# Side-chain changes in a nanobody directed at a response regulator receiver protein

The target is a response regulator receiver protein from Desulfococcus, and the sequence used may represent one domain of it. The binder is a nanobody, numbered sequentially along its chain, as is the target.

Target sequence: MVNPSPAPIELLLVDDEADFVSVLSKRLEKRGIRVTACLSGSDAVQEFLKKDFDVILLDLKMEFMDGIEVLKVVKETKPHIPVFMITGHGSVEEAQLGVDCGAVECLPKPYEIQDLLQKIQEAVSSRKESIHG

Starting nanobody: QVQLAESGGGLVQAGGSLRLSCAASGRTSNLKEMGWFRQAPGKERDFVAGIIVALGYTYYADSVKGRFTITRDNYKNTLYLQMDSLKPEDTAVYYCKGVLQGPNPYEREDVWGQGTLVTVSS

Co-folded model of the target and the binder:
Amino acid sequence: MVNPSPAPIELLLVDDEADFVSVLSKRLEKRGIRVTACLSGSDAVQEFLKKDFDVILLDLKMEFMDGIEVLKVVKETKPHIPVFMITGHGSVEEAQLGVDCGAVECLPKPYEIQDLLQKIQEAVSSRKESIHG
Amino acid sequence: QVQLAESGGGLVQAGGSLRLSCAASGRTSNLKEMGWFRQAPGKERDFVAGIIVALGYTYYADSVKGRFTITRDNYKNTLYLQMDSLKPEDTAVYYCKGVLQGPNPYEREDVWGQGTLVTVSS
């Protein structure tokens, strides 16, 4: 990124793997994104109800409150926030369920960081454009 | 230093109802989340229902939605699972689980009850 946006993108990252969260958060922050990280679905719900985010990256499979359930809460309360599901488990049915429940896309682990950044930028821009008036 | 004790399991006919209880004791103020899991013979333990303690928000596995209701009595520190319209496939050992804030902000401590057997006959 040659010029970051005037305001940093606020991103919520939800995944129960602490090392993955730590590494991805640092990579995104290096590129000017402000990351709030949660290691569980229940913590994520509490965070997004307290403050606004421009985008959510959400692990599909977690114990207790899994990614599909978190997605449903987001779409019930703040439906315009784009949500990307991420998965290393490869369940086609659950990936499709995520999209059917309103996720923008389900992305694999491992990821290409430049591709992820492009998808984040496009989703944030598309949210802005869907507000007509 | 939280202990969980389940009760209320038993034998019931299909279409019947049971109410499971999970009494929490000890330093229960640290509980962040509670829920029910079940394990059928030869199967892995599956999520049934959960509650976010601070919010009172409840959520369910699709297989039990509309039939099971999770509630929590904050005064008694007791979690309940009301199971209605029971089916033979609901037969399992039901476990109560609690999640506590660990010593570090990113650490969580799991506590499990001993389990209570629910058998649903056709």
């Amino acid at each position: 990124m040659v010029n970051p946006s005037p305001a940093p993108i606020e991103l919520l990252l939800v995944d129960d793997e602490a090392d993955f969260v730590s590494v991805l958060s640092k990579r995104l922050e290096k590129r000017g994104i402000r990351v709030t990280a949660c290691l569980s679905g229940s913590d994520a719900v509490q965070e997004f109800l307290k403050k606004d985010f421009d985008v959510i990256l959400l692990d599909l499979k977690m114990e207790f409150m899994d990614g599909i359930e978190v997605l449903k809460v987001v779409k019930e309360t703040k439906p315009h926030i784009p949500v990307f599901m991420i998965t290393g488990h490869g369940s086609v049915e659950e990936a499709q369920l995520g999209v059917d429940c309103g996720a923008v896309e389900c992305l694999p682990k491992p990821y290409e960081i430049q591709d992820l950044l492009q998808k984040i930028q496009e989703a944030v821009s598309s949210r802005k454009e869907s507000i007509h008036g | 230093q939280v202990q969980l004790a389940e009760s209320g399991g038993g034998l019931v006919q299909a279409g019947g109802s049971l109410r499971l209880s999970c009494a929490a004791s000890g330093r229960t103020s640290n509980l962040k989340e509670m829920g029910w899991f079940r394990q059928a013979p030869g199967k892995e333990r599956d999520f049934v229902a959960g509650i976010i303690v601070a919010l009172g928000y409840t959520y369910y596995a699709d297989s039990v939605k509309g039939r099971f209701t999770i509630t929590r009595d904050n005064y008694k520190n007791t979690l309940y699972l009301q199971m209605d319209s029971l089916k033979p496939e609901d037969t399992a050992v039901y476990y109560c689980k609690g999640v506590l804030q660990g010593p570090n902000p990113y650490e969580r401590e799991d506590v499990w009850g001993q389990g209570t057997l629910v058998t649903v006959s056709s």

The site combines helices and loops. The target's loops present Leu39, Ser40, Glu63, Phe64 and Met65, while its helices contribute Ser42, Asp43, Val45, Gln46, Glu69 and Val73, among others. All structures and outcomes described here are computed from predicted interfaces, not measured. At each step a script mutates the parent, the best design so far.

## 1. K32P, Y57W and R108G

The K32P, Y57W, R108G variant is predicted to perform far worse than its parent, the starting design. There, Lys32 (CDR1) and Arg108 (CDR3) form salt bridges with target Asp43, while Tyr57 (CDR2) lies against target Met65 and Val73 and hydrogen-bonds to Glu69. Proline and glycine remove both positive charges, and tryptophan lacks tyrosine's hydroxyl. The variant cannot be placed reliably on the target, and any of these changes could be responsible.

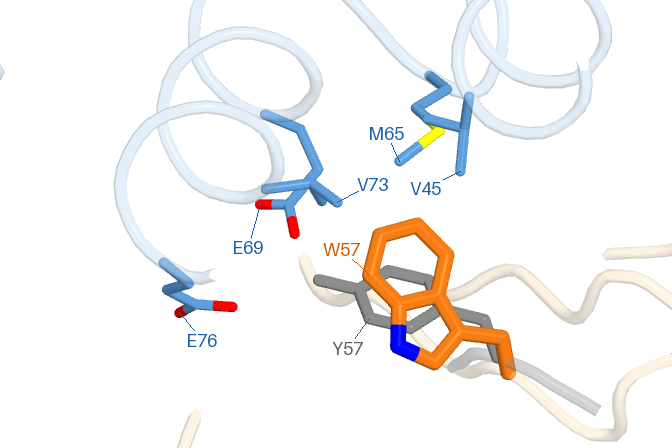
Y57W, laid onto the parent's pose near target Met65, Glu69 and Val73, with the old side chain gray, the new one orange and target residues blue. These views use one predicted model apiece and draw its polar contacts as dashes; the text goes by what most predictions agree on, which may be fewer bonds.

## 2. G56D and R108Q

The G56D and R108Q mutations boost predicted affinity, and the variant becomes the parent. Position 56 in CDR2 makes no consistent contact as either residue. Arg108 hydrogen-bonds to target Ser40 and pairs with Asp43, whereas Gln108 only grazes Asp43. These contacts do not explain the gain, but they suggest that the arginine's salt bridge is dispensable.

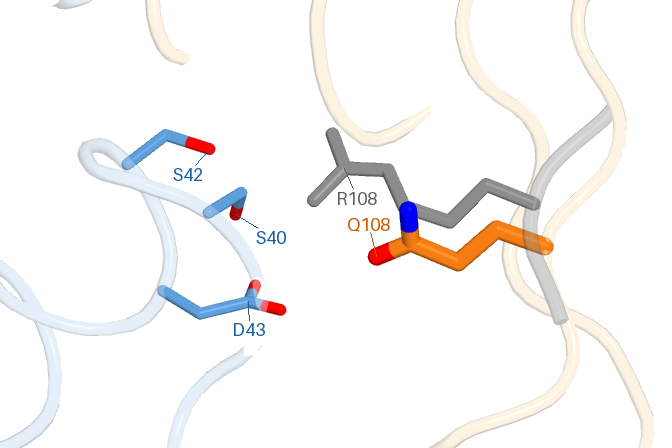
R108Q beside target Ser40, Ser42 and Asp43.

## 3. E33V, Y57V and Q108N

E33V, Y57V and Q108N greatly weaken modelled binding, leaving the pose uncertain. The parent's Glu33 (CDR1) hydrogen-bonds to target Ser42 and rests against Phe64. Valine can reproduce neither that bond nor the one from Tyr57 to target Glu69. These losses plausibly matter more than shortening the lightly engaged Gln108.

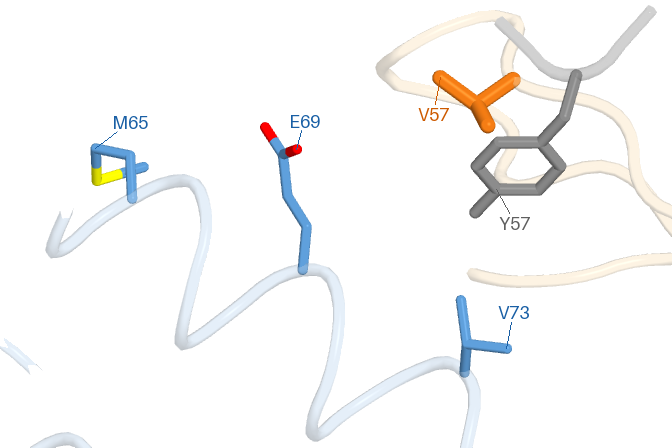
Y57V with target Met65, Glu69 and Val73.

## 4. I52N and Y59F

With I52N and Y59F, predicted binding moves sharply downward, and no dependable pose emerges. Both positions lie in CDR2. Ile52 sits among target Ser42, Val45, Gln46 and Met65, a partly nonpolar surface that may suit asparagine poorly. Tyr59 contacts target Phe64, Met65 and Glu69, and phenylalanine keeps its ring but drops its hydroxyl.

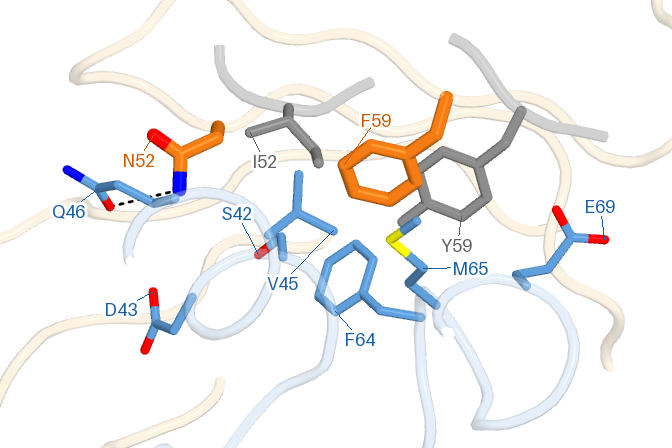
I52N and Y59F among target Ser42, Val45, Gln46, Phe64, Met65 and Glu69.

## 5. I52L, K97V and Q108T

Carrying I52L, K97V and Q108T, the binder is expected to be severely impaired. Its placement is unresolved. Leucine preserves the hydrophobicity of Ile52 but alters its branching, and threonine shortens the peripheral Gln108. Valine removes the charge and reach with which Lys97 (CDR3) pairs with target Glu63 and lies along Phe64, a plausible cause of the decline.

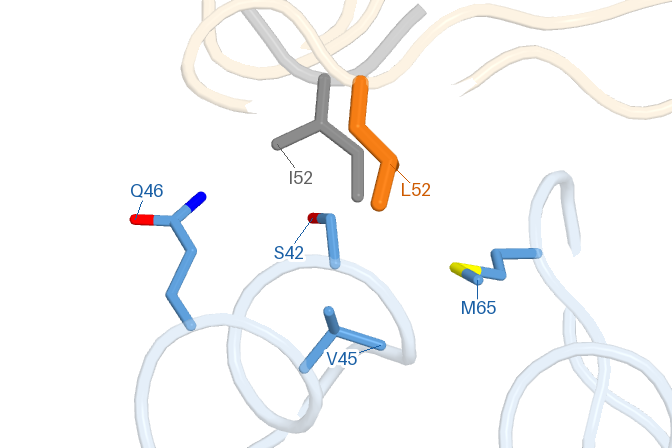
I52L with target Ser42, Val45, Gln46 and Met65.

## 6. G35D, Y59A and K97R

Swapping in G35D, Y59A and K97R gives a much weaker predicted binder with no settled pose. Gly35 (CDR1) just reaches target Phe64, so aspartate probably introduces bulk and charge beside that ring. Alanine removes the aromatic surface of Tyr59. Arginine keeps the charge of Lys97, but its own effect is obscured by the other mutations.

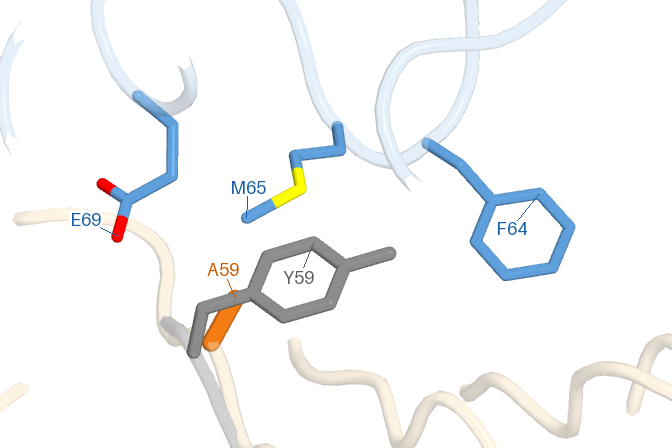
Y59A, laid onto the parent's pose near target Phe64, Met65 and Glu69.

## 7. V99A, G102V and D110S

The V99A, G102V, D110S variant is predicted to outperform the parent and replaces it. All three mutations lie in CDR3. Ala99 retains valine's contact with target Phe64, and position 102 stays clear of the target. Ser110 makes no lasting contact but removes a negative charge near target Glu63, which may relieve repulsion. Elsewhere, the binder's Glu33 now nestles against target Ser42, and its Gln108 against Leu39. No single mutation can be credited.

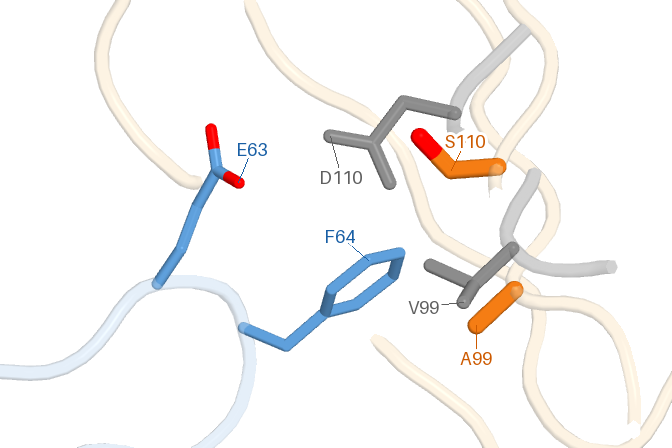
V99A and D110S near target Glu63 and Phe64.

## 8. G35P, Y59Q and P105Q

The G35P, Y59Q and P105Q mutations severely compromise computed affinity, and the pose becomes doubtful. Proline at 35 constrains the backbone beside target Phe64, while glutamine at 59 removes a ring from the same region. Pro105 (CDR3) only brushes target Leu39, although replacing it could loosen the loop.

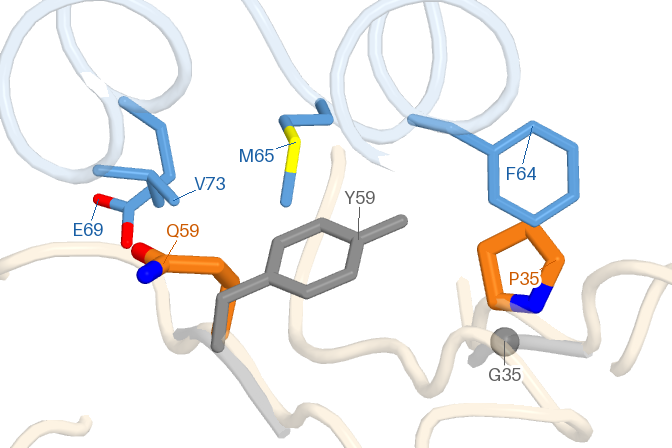
Y59Q and G35P, laid onto the parent's pose near target Phe64, Met65, Glu69 and Val73.

## 9. L55F, Y57Q and Y106E

L55F, Y57Q and Y106E markedly weaken predicted binding, and the model finds no trustworthy arrangement. In the parent, Leu55 (CDR2) meets target Gln46, Tyr57 covers target Met65 and Val73, and Tyr106 (CDR3) lies against target Val21 and Ser22. Replacing both tyrosines with flexible polar residues probably sacrifices nonpolar contact, while phenylalanine adds bulk at 55.

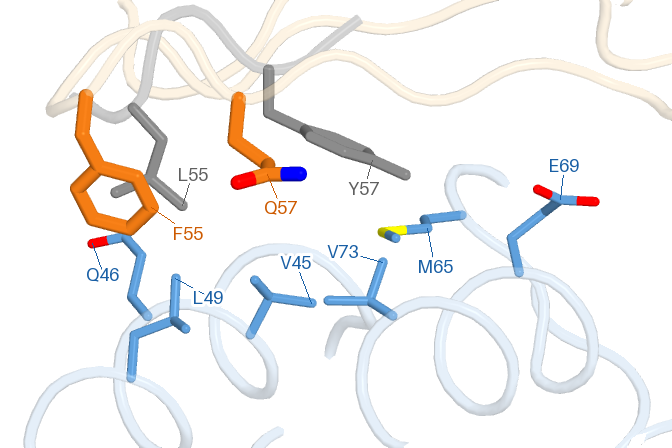
L55F and Y57Q with target Val45, Gln46, Leu49, Met65, Glu69 and Val73.

## 10. V53I, D56G and Q101K

With V53I, D56G and Q101K, predicted binding moves upward, and this variant is carried forward. None of these residues, in CDR2 and CDR3, touches the target consistently before or after mutation, so contacts offer no explanation. D56G restores the original glycine, and together with Q101K it makes the binder more positive, which might suit this acidic site.

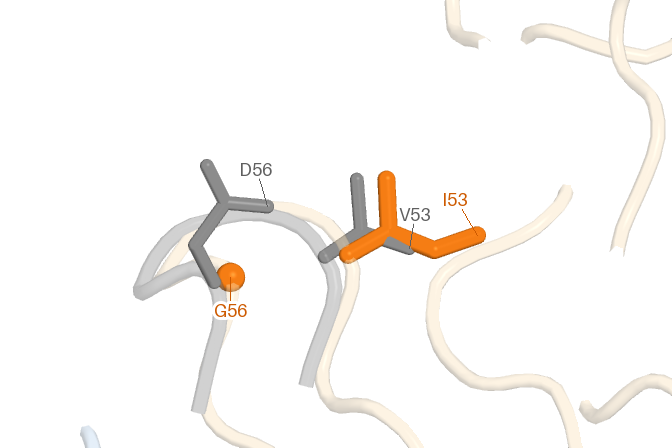
V53I and D56G, with no target residue close enough to be drawn.

## 11. K32L, M34I and Y57R

Carrying K32L, M34I and Y57R, the binder is greatly impaired in modelled binding and lacks a credible pose. Leucine cannot maintain the salt bridge from Lys32 to target Asp43. Arginine could in principle pair with target Glu69, but may cover Met65 and Val73 less well than Tyr57. Met34 (CDR1) has only marginal contact with target Phe64.

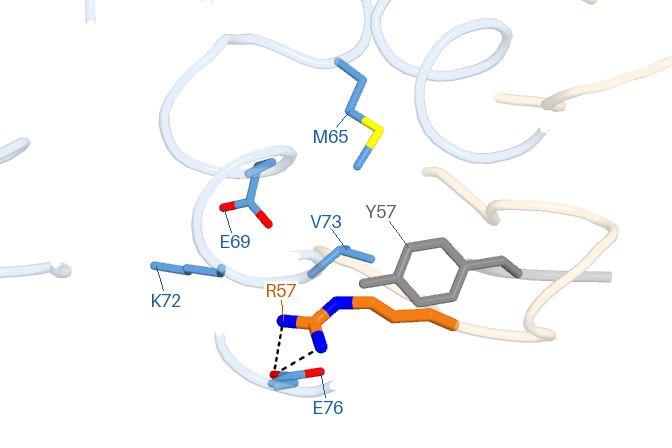
Y57R near target Met65, Glu69, Lys72 and Val73.

## 12. K32N and L55F

Swapping in K32N and L55F yields a far weaker predicted binder. Here the new contacts can be read. Asn32 hydrogen-bonds to target Asp43 and Gln46 in place of the lysine's salt bridge, and Phe55 keeps contact with target Gln46 while reaching Leu49. The added contacts evidently do not compensate, perhaps because the charge pair matters more or because the larger ring fits poorly.

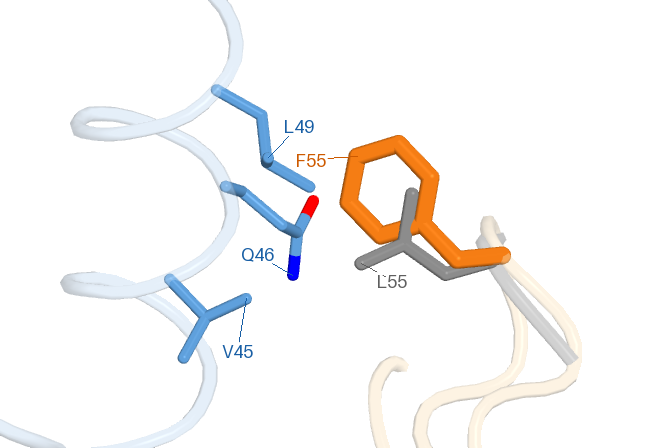
L55F with target Val45, Gln46 and Leu49.

## 13. Y57G and A99P

The Y57G, A99P variant performs far worse than the parent in prediction, with no reliable placement. Glycine removes the whole side chain that meets target Met65, Val73 and Glu69. Proline replaces Ala99 next to target Phe64 and may also distort CDR3.

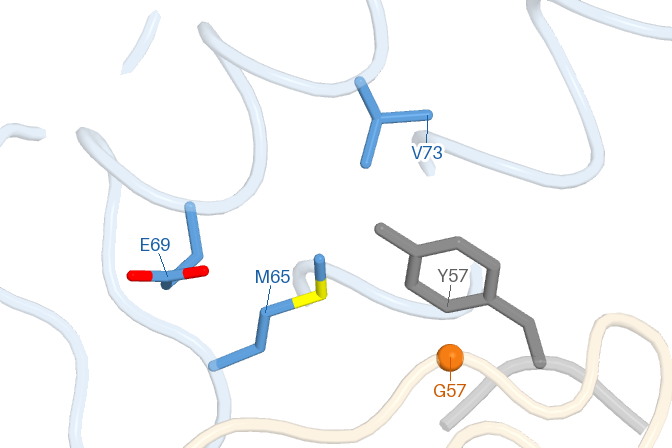
Y57G with target Met65, Glu69 and Val73.

## 14. E33Y, Y57H and G98D

The E33Y, Y57H and G98D mutations heavily compromise expected affinity, leaving the binding mode unclear. Tyrosine is much bulkier than Glu33, which fits against target Ser42 and Phe64, and aspartate adds charge where Gly98 (CDR3) skims Phe64. Both may crowd that ring. Histidine remains aromatic but is shorter than Tyr57 and may not reach target Glu69.

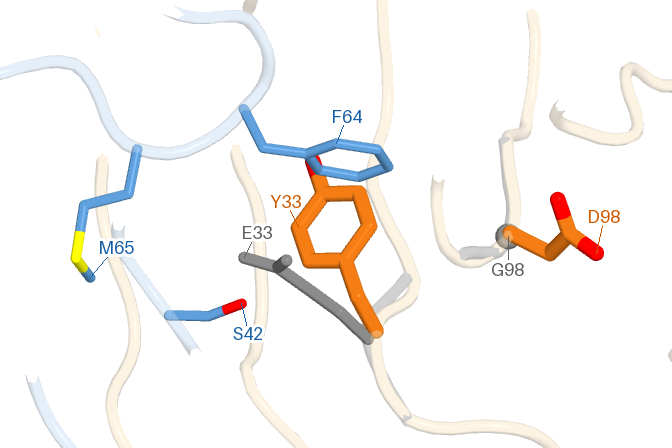
E33Y and G98D, laid onto the parent's pose near target Ser42, Phe64 and Met65.

## 15. Y57N, Y59R and E107A

Y57N, Y59R and E107A drastically weaken computed binding, and the pose is again indeterminate. Both CDR2 tyrosines around target Met65 are lost, including Tyr59, which in this parent also hydrogen-bonds to the Met65 backbone. Glu107 (CDR3) makes only glancing contact with target Leu39, so the tyrosines are the likelier cause.

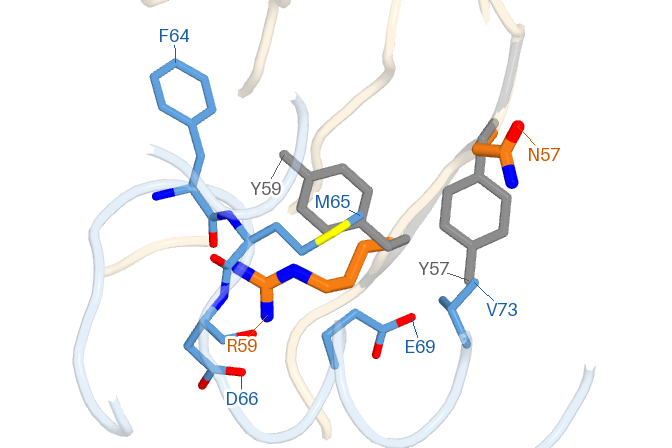
Y59R and Y57N, laid onto the parent's pose near target Phe64, Met65, Glu69 and Val73.

## 16. A99V, E107Y and Q108R

With A99V, E107Y and Q108R, predicted binding moves downward. Val99 still meets target Phe64, and Tyr107 hardly engages Leu39. Arg108 lies against target Leu39, as glutamine does, without recovering its original salt bridge. The binder's Tyr59 also loses its hydrogen bond to the target's Met65 backbone, suggesting that CDR3 changes can disturb contacts elsewhere.

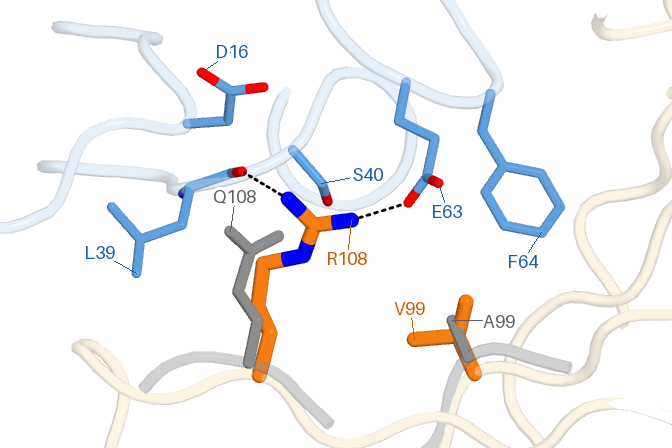
Q108R and A99V near target Leu39, Ser40, Glu63 and Phe64.

## 17. I52F, K97L and Y106W

Carrying I52F, K97L and Y106W, the binder is predicted to be much weaker and cannot be positioned with confidence. Phenylalanine may be too large for the space Ile52 fills beside target Val45 and Met65. Leucine at 97 cannot form the salt bridge with target Glu63, and tryptophan enlarges the ring facing target Val21 and Ser22.

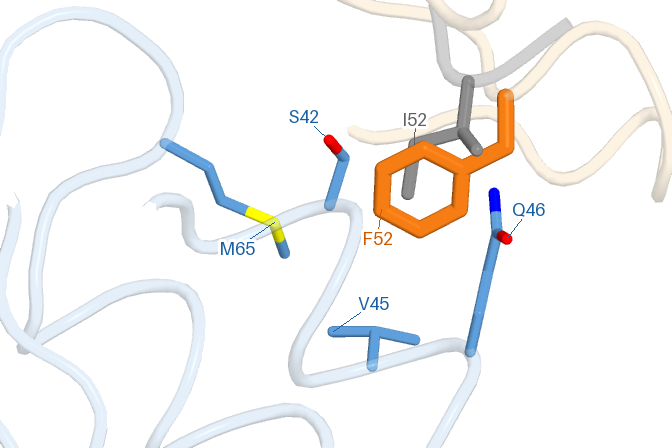
I52F with target Ser42, Val45, Gln46 and Met65.

## The final design and what the target favors

The best design comes from step 10 and differs from the start by V53I, V99A, Q101K, G102V, R108Q and D110S. It is predicted to bind far better than the starting nanobody, with a confidently modelled interface.

Final nanobody: QVQLAESGGGLVQAGGSLRLSCAASGRTSNLKEMGWFRQAPGKERDFVAGIIIALGYTYYADSVKGRFTITRDNYKNTLYLQMDSLKPEDTAVYYCKGALKVPNPYEQESVWGQGTLVTVSS

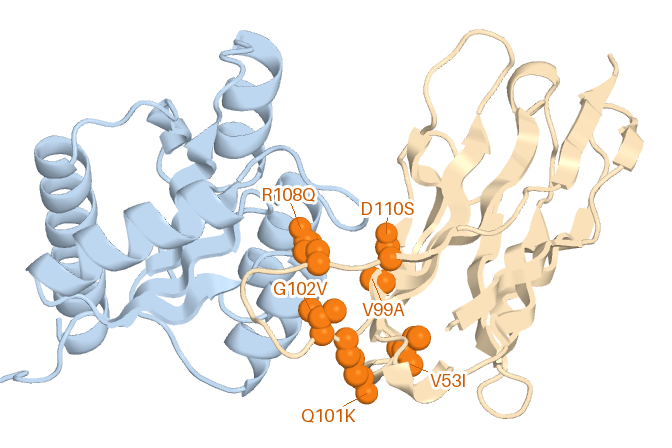
The final complex, with the target pale blue, the binder pale orange and side chains that differ from the start as orange spheres.

The predictions favor a binder that encloses target Phe64 and Met65. Framework Phe37 and Phe47 meet Phe64, along with Tyr59 and a small Ala99. Around Met65, the binder is best served by a branched, nonpolar Ile52 and by tyrosines at 57 and 59, which combine aromatic surface with hydrogen bonds to Glu69 and the Met65 backbone. Polar contacts border this core: binder Lys32 pairs with target Asp43, Lys97 with Glu63, and Glu33 with Ser42. At the edges, binder Leu55, Tyr106 and Gln108 rest on target Gln46, Val21 and Leu39, respectively.

The predictions discourage replacing the CDR2 tyrosines or Ile52, neutralizing Lys32 or Lys97, and crowding target Phe64 from binder positions 33, 35 or 98. They favor designs with a neutral residue at 110, near target Glu63, and modest changes at the periphery. Because every step combines mutations, these preferences are inferred from recurring patterns and contacts, and none is established for a single residue.